This site on a Stenotrophomonas type III secretion protein posed a problem of mixed chemistry. Its mostly helical surface set tryptophans and leucines beside a low patch of glycine and alanine, with arginines, glutamines and a glutamate close by. A binder had to cover the nonpolar groups while leaving the charged ones with partners or with water.

Target sequence: MVHDAMRIAYAPAAYYRPWQALYANANHEQQRWLNGALIRQRRLPMPTSLAPPPELLPRRLIGLWPRLPQVASLMAAARLRDWLPSQRGCAALPPTLHAFMRAGHASQPASVVPAHTDADLADTLLLWGGAEVQALAPQLPSWLSARLSLPFASAPADPARPPTGERADLDLFWTAVTYVEKLS

Starting minibinder, 70 residues: MIKNLSSEENKKILNEKLKEFIKEARKKGYDAKKVIKRFWKFMGELKKQGFSDDELLSVLEAFIEEYMEK

Predicted complex (target, then binder):
């Protein structure tokens, strides 16, 4: 828990989507420079304590942080379940995502769907699901909420996302988290 | 009086910070030559990968901050 919180707080470049390949290929001192640059550029608040938060949601988010992209993609698949089967590339998506998409979720399908683009379907799901995850931000300490967008940060070629500020779907979020944890 | 700082103005400011860092390192008997060479090589690689001037300046500032104190 404290080890995970340290990585989230002090190594944001490790999960910052636009720098993913760069960071993975960087050596130790280059990683430190990238982390420091991102903290300064984004003015990321630092935590006053790395102790586990008492609230369930931030505590669980810290522990599952590396899996957030997978959780987000599953949430998007569930929300876009009426739109996704007609899209080019849908058959190439993972079988575990297809199973989750068709699992009979109580959450309403999205009323707004992605505009047609040449963007990769997996990237569309990631960014749209990222918006679902980012809706959790009001329930988090400021240092966590400030970092929550980094795994889902846009690149120029990325598809448009839904507007921020929609209500969090906690039931769908916890359903997706449980599903991911069962996959081991 | 009020101005919009350009990326070129930011580069000038941070280059002056880097020169000050080199002066301070020499006062403390620290030879920063090899570290600076590795850093400038890395900056060149970042530019090739499409880093903006603002991103590059943030990396330079992080480098200076890491070695300024102590």
């Amino acid at each position: 828990m404290v080890h995970d919180a340290m990585r989230i707080a002090y190594a944001p470049a490790a999960y910052y989507r636009p720098w993913q390949a760069l960071y993975a290929n960087a050596n130790h001192e280059q990683q430190r420079w990238l982390n420091g640059a991102l903290i300064r550029q984004r003015r990321l608040p630092m935590p006053t304590s790395l102790a586990p938060p008492p609230e369930l949601l931030p505590r669980r988010l810290i522990g599952l942080w590396p899996r957030l992209p997978q959780v987000a993609s599953l949430m998007a698949a569930a929300r876009l379940r009426d739109w996704l089967p007609s899209q080019r590339g849908c058959a190439a998506l993972p079988p575990t995502l297809h199973a989750f998409m068709r699992a009979g979720h109580a959450s309403q399908p999205a009323s707004v769907v992605p505009a047609h683009t040449d963007a990769d379907l997996a990237d569309t799901l990631l960014l749209w699901g990222g918006a679902e995850v980012q809706a959790l931000a009001p329930q988090l300490p400021s240092w966590l909420s400030a970092r929550l967008s980094l795994p889902f940060a846009s690149a120029p070629a990325d598809p448009a996302r839904p507007p921020t500020g929609e209500r969090a779907d906690l039931d769908l979020f916890w359903t997706a988290v449980t599903y991911v944890e069962k996959l081991s | 009086m009020i101005k919009n700082l350009s990326s070129e103005e930011n580069k000038k400011i941070l280059n002056e910070k880097l020169k000050e860092f080199i002066k301070e390192a020499r006062k403390k008997g620290y030879d920063a030559k090899k570290v600076i060479k590795r850093f400038w090589k890395f900056m060149g690689e970042l530019k090739k990968q499409g880093f903006s001037d603002d991103e590059l300046l943030s990396v330079l500032e992080a480098f200076i901050e890491e070695y300024m104190e102590k």

Every structure and binding change here was computed from a modelled interface, and none was measured.

At the start, binder helix 2 placed F39 and F42 against target W33 and L46 against target L22, while binder loop residue F51 covered target W19, L22 and L34. Binder helix 3 lay over target W33, G36 and A37. Salt bridges joined binder R38 to target E29, binder E61 and E65 to target R40, and binder E66 to target R32. Each mutant was built on the best design so far, called the reference, and compared with it. All mutations were in the binder.

## Mutant 1

Carrying E55M+S58Y+Y67K, the design was predicted to bind more strongly than the starting reference. In helix 3, E55 had only grazed target Q41, whereas M55 packed against target W19, A37 and Q41. Y58 kept the serine's contact with target A37 and also reached target R40 and Q41. K67 traded faint contacts with target E29 and W33 for a place near the like charge of target R32, and binder E61 lost its salt bridge to target R40. The wider packing plausibly outweighed these electrostatic costs. All three mutations were carried forward.

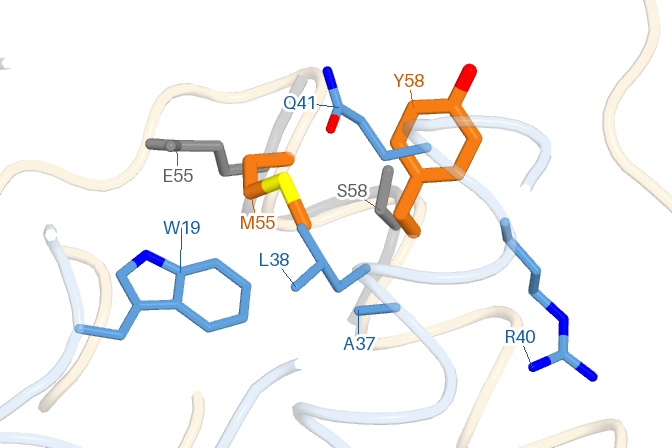
S58Y and E55M beside target W19, A37, R40 and Q41, with old side chains in gray, new ones in orange and target residues in blue. Each close-up shows one of several predicted models, with close polar atoms joined by dashes; only those that persist from model to model count as bonds in the text.

## Mutant 2

For F39K+F42M+E66L, the prediction in brief was much worse. In the reference, both helix 2 phenylalanines had rested on target W33, while binder E66 hydrogen-bonded to that tryptophan and paired with target R32. The mutant could not be placed reliably, so its contacts were unknown. Removing two rings and a carboxylate from around one indole was a likely cause.

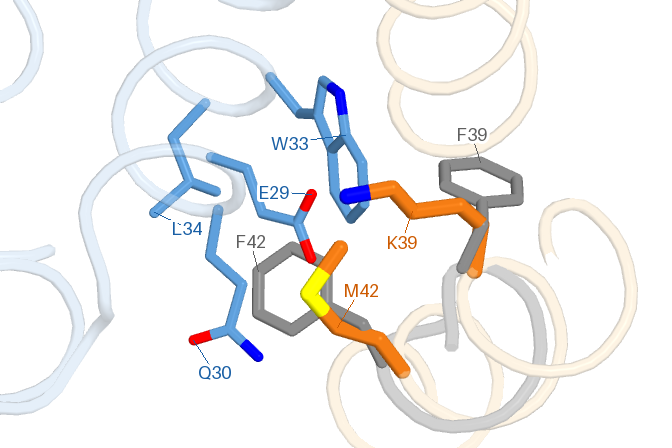
F42M and F39K laid onto the reference pose, with target E29, Q30, W33 and L34.

## Mutant 3

Applied to the reference, L46M+M55L+Y58T strongly disfavored predicted binding. Binder L46 had covered target L22 and L34, and M55 and Y58 together had spanned target W19, A37, R40 and Q41. No dependable complex emerged. Threonine lacks the reach of tyrosine, and exchanging leucine and methionine alters branching, so shape may have mattered even where hydrophobicity was kept.

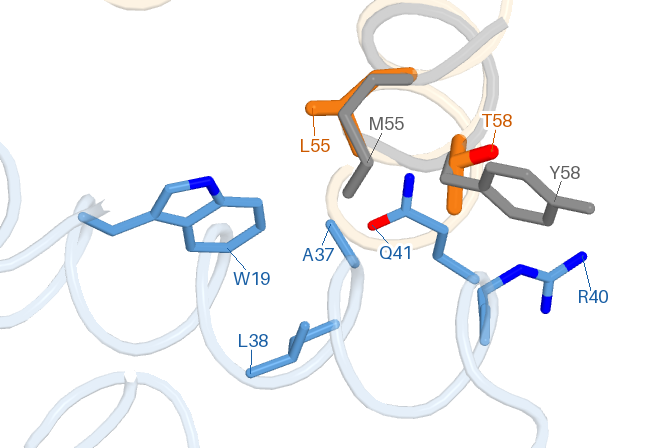
M55L and Y58T with target W19, A37, R40 and Q41.

## Mutant 4

With N4S+F42W+E61D+E66A, the binder was expected to be far weaker than the reference. Loop residue N4 had made no lasting contact, but F42 had fitted against target Q30, W33 and L34, and E61 against target R40. The new binding mode was uncertain. Alanine could not reproduce the polar bonds from E66 to target R32 and W33, and tryptophan may have been too large for position 42.

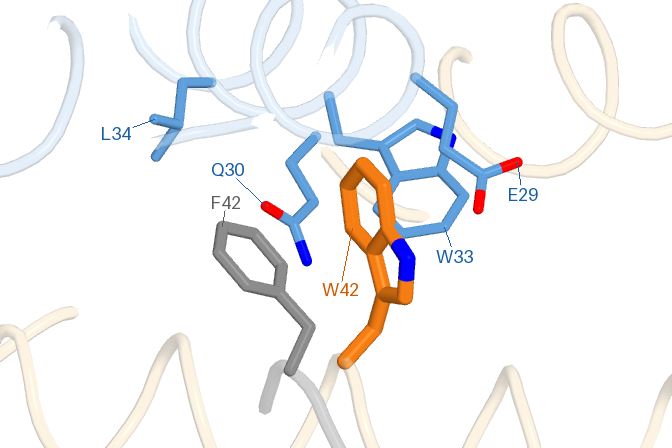
F42W superimposed on the reference pose, near target E29, Q30, W33 and L34.

## Mutant 5

The computed verdict on F39Q+M55A+Y58G+F63Y was much worse. Binder F39 and F63 had both leaned on target W33, and both became more polar. M55A and Y58G cut away the side chains around target A37 and Q41, and glycine also tends to destabilize helices. Lost nonpolar packing was a reasonable inference, though there was no trustworthy pose to check it against.

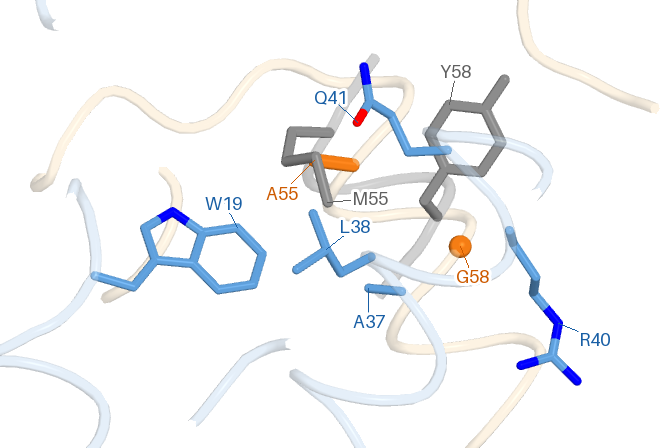
M55A and Y58G laid onto the reference pose, with target W19, A37, R40 and Q41.

## Mutant 6

Introducing N4Q+A62N weighed heavily against modelled binding. Binder N4 had no regular partner, whereas A62 had sat against target W33 and G36. A glycine lets a neighboring helix approach closely, which probably left little room for a larger, polar asparagine. The mutant's placement was unresolved, and a contribution from N4Q could not be excluded.

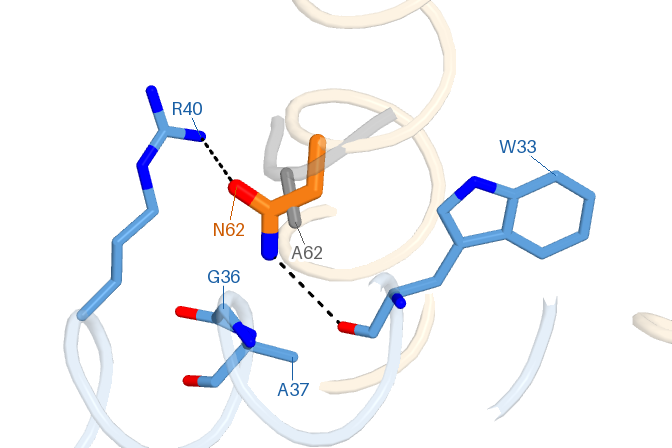
A62N with target W33, G36, A37 and R40.

## Mutant 7

Bearing L46V+Y58E+V59R+E65N, the design was predicted to be a much weaker binder than the reference. It found no well-defined position, leaving only the old contacts to reason from. Valine shortened the side chain facing target L22 and L34, Y58E and V59R put charges where the binder had covered target A37, and E65N removed a charge paired with target R40. Any of these could have contributed.

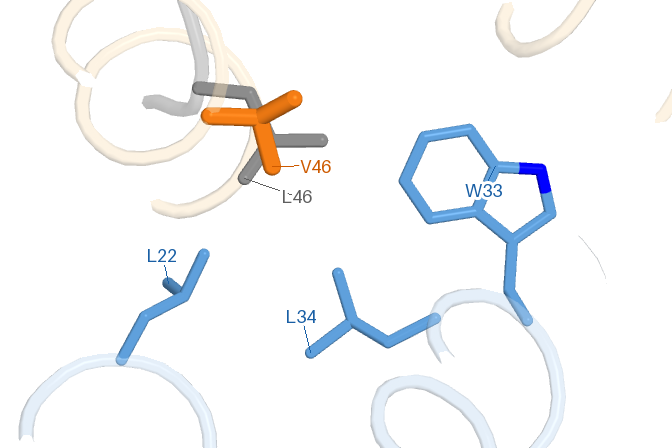
L46V with target L22, W33 and L34.

## Mutant 8

In short, R38N+F42L+M55L came out far worse in the calculation. Binder R38 had paired with target E29, F42 had covered target Q30, W33 and L34, and M55 had reached target W19. The new contacts could not be assigned. Besides the lost charge, leucine may have been a poor substitute for a flat ring or a long, flexible methionine.

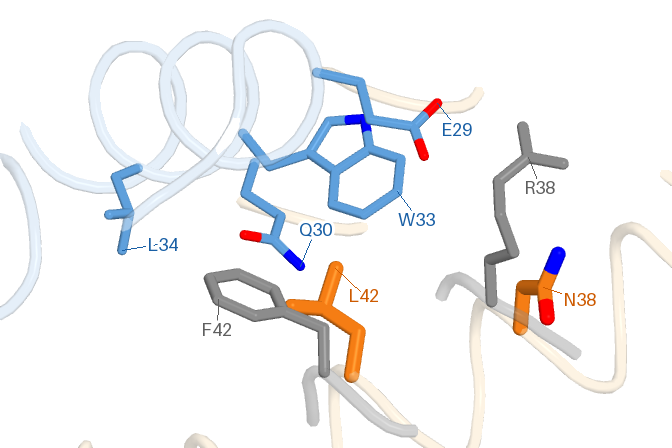
F42L and R38N overlaid on the reference pose, with target E29, Q30, W33 and L34.

## Mutant 9

On the reference background, R38K+F39K+F51R+F63W sharply disfavored computed binding. Binder F51 had lain on target W19, L22 and L34, and F39 and F63 on target W33. The mutations put positive charges at two of these nonpolar contacts and enlarged the third, while keeping the charge that had faced target E29. The cost of burying charge was a plausible explanation, although no reliable geometry was obtained.

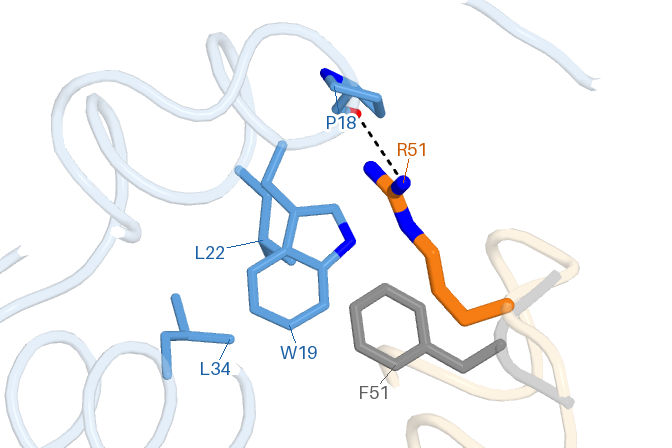
F51R with target P18, W19, L22 and L34.

## Mutant 10

Carrying A62G+E65D, the binder was expected to hold far more weakly than the reference. Without its methyl group, position 62 lost its packing against target W33 and G36 and merely brushed target R40. D65 retained both the packing and the salt bridge that E65 had made with that arginine. The contacts therefore pointed toward A62G, perhaps compounded by the lower helix propensity of both new residues.

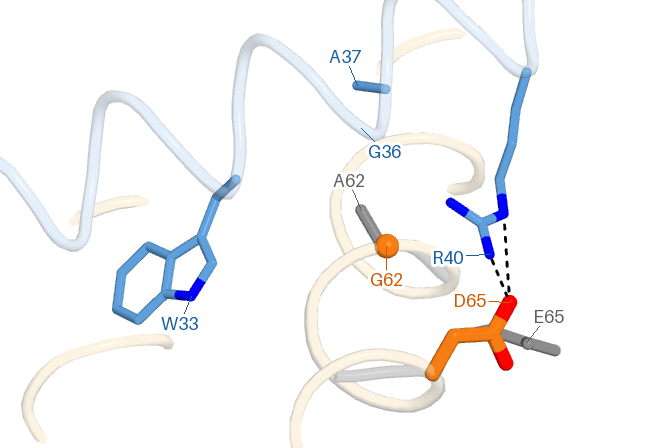
A62G and E65D with target W33, G36, A37 and R40.

## Mutant 11

Summed up, the prediction for L46N+E61K+F63E+E66I was much worse. Polar groups replaced binder L46 and F63, which had covered target L22, L34 and W33. E61K reversed a charge beside target R40, and E66I removed the partner of target R32. With no credible pose available, a general mismatch of polarity was the likeliest reading.

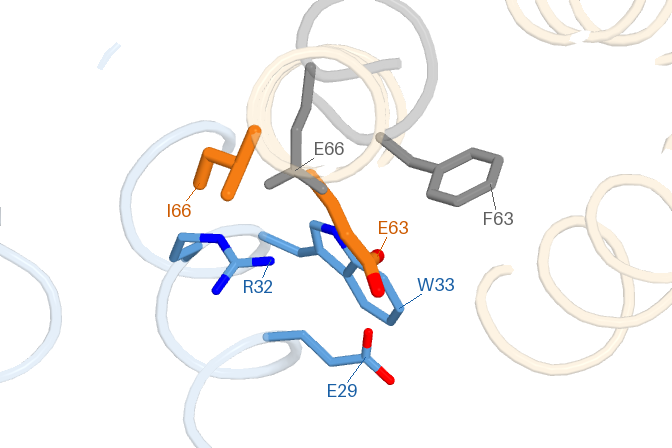
E66I and F63E laid onto the reference pose, with target E29, R32 and W33.

## Mutant 12

Applied to the reference, N10A+E66D favored predicted binding. The shorter D66 kept the salt bridge to target R32 and the hydrogen bond to target W33, and now packed against that ring as well. Binder E61 regained its salt bridge to target R40, and binder K67 formed one with target E29. Position 10 had no steady target contact before or after, though alanine may have stabilized helix 1. The two effects were not separated, and both mutations entered the reference.

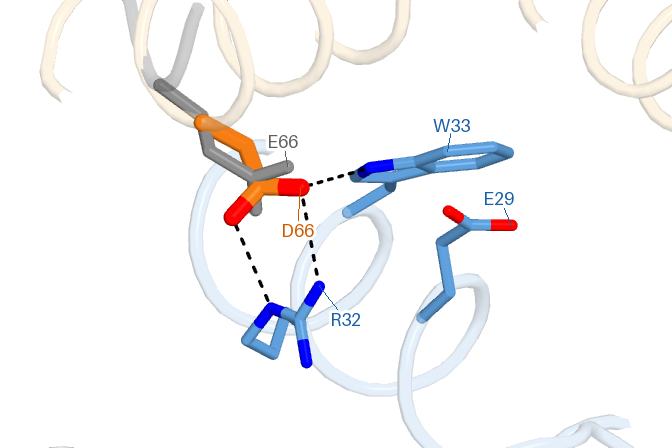
E66D with target E29, R32 and W33.

## Mutant 13

With F51D+Y58Q+F63I, the design was modelled as a far weaker binder than the new reference. D51 still touched target W19 and gained a hydrogen bond to it, but gave up target L22 and L34. Q58 kept target A37 and Q41 but lost target R40, while I63 stayed on target W33. Elsewhere, binder F39 came off target W33 and binder A62 off target G36. Apparently neither the new hydrogen bond nor the separation of binder K67 from target R32 repaid the lost packing.

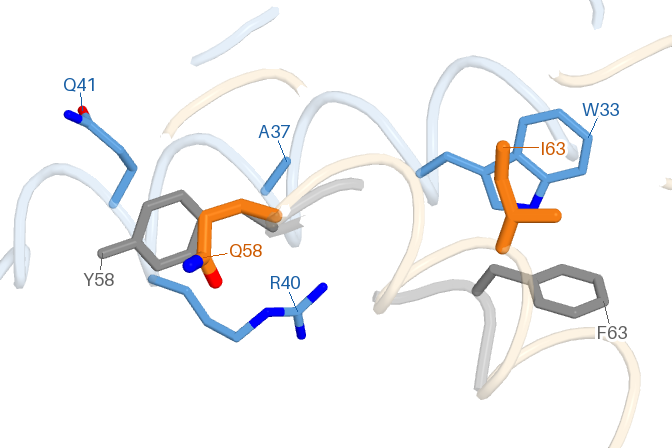
Y58Q and F63I with target W33, A37, R40 and Q41.

## Mutant 14

In a word, the prediction for M1N+K3D+R38K+D54S was better. In the binder's N-terminal loop, K3 had lacked a steady partner, whereas D3 formed a salt bridge with target R43. N1 only grazed that arginine, as M1 had, and position 54 remained without a lasting contact. K38 lost the salt bridge to target E29, which was evidently dispensable here. The charge reversal at position 3 was the most visible candidate for the gain, but it was not tested alone. All four mutations were carried forward.

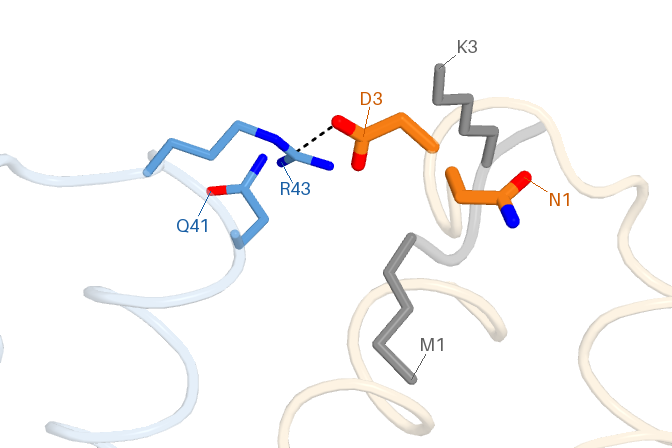
K3D and M1N with target Q41 and R43.

## Mutant 15

Adding Q49A+A62W+D66E to that reference strongly disfavored modelled binding. W62 kept the contacts with target W33 and G36 and extended to target R40, but binder E61 no longer packed on that arginine. E66 preserved the polar bonds of D66 while losing its packing against target W33, and A49 gave up a faint contact between helix 2 and target L22. The bulky indole may have disturbed a close fit, though the contacts did not fully explain so large a drop.

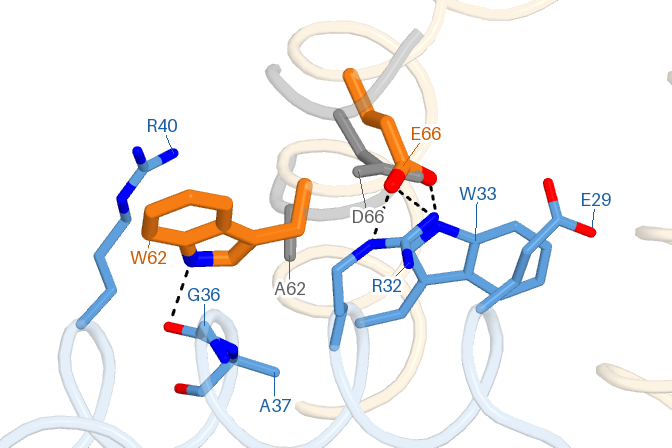
A62W and D66E with target R32, W33, G36 and R40.

## The resulting design

Mutant 14 was the best overall, and it was predicted to bind far better than the start. It carried M1N+K3D+N10A+R38K+D54S+E55M+S58Y+E66D+Y67K.

Final sequence: NIDNLSSEEAKKILNEKLKEFIKEARKKGYDAKKVIKKFWKFMGELKKQGFSDSMLLYVLEAFIEDKMEK

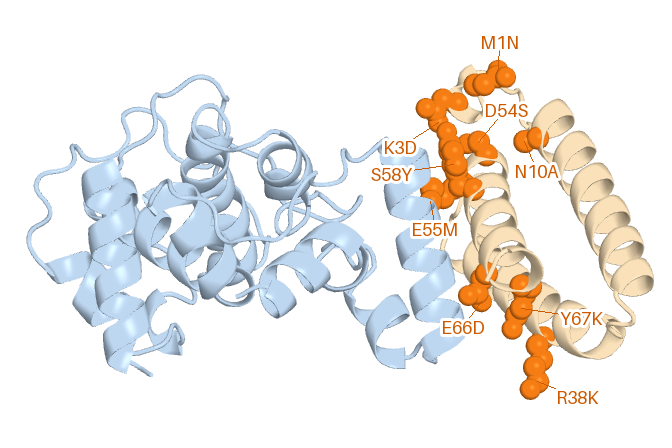
The whole final complex, with the target in pale blue, the binder in pale orange and side chains that differ from the start as orange spheres.

## What the predictions favored

The predictions favored a broad nonpolar core, with binder F39, F42 and F63 around target W33, and binder L46 and F51 over the patch formed by target W19, L22 and L34. Around target A37 and Q41, the preferred designs combined binder V59 with a long methionine at 55 and a tyrosine at 58. Opposite target G36, alanine appeared to be the best size for binder position 62, since mutants carrying glycine, asparagine or tryptophan there all fared far worse.

At the rim, the predictions favored acids facing the target's arginines: binder D3 for target R43, E61 and E65 for target R40, and D66 for target R32 and the neighboring indole. Binder K67 supplied a partner for target E29. Because mutations always came in groups, each positional preference remained an inference. Taken together, the predictions argued against putting charged or polar groups in the core, trimming or reshaping its large side chains, resizing position 62, and removing the acids around its edge.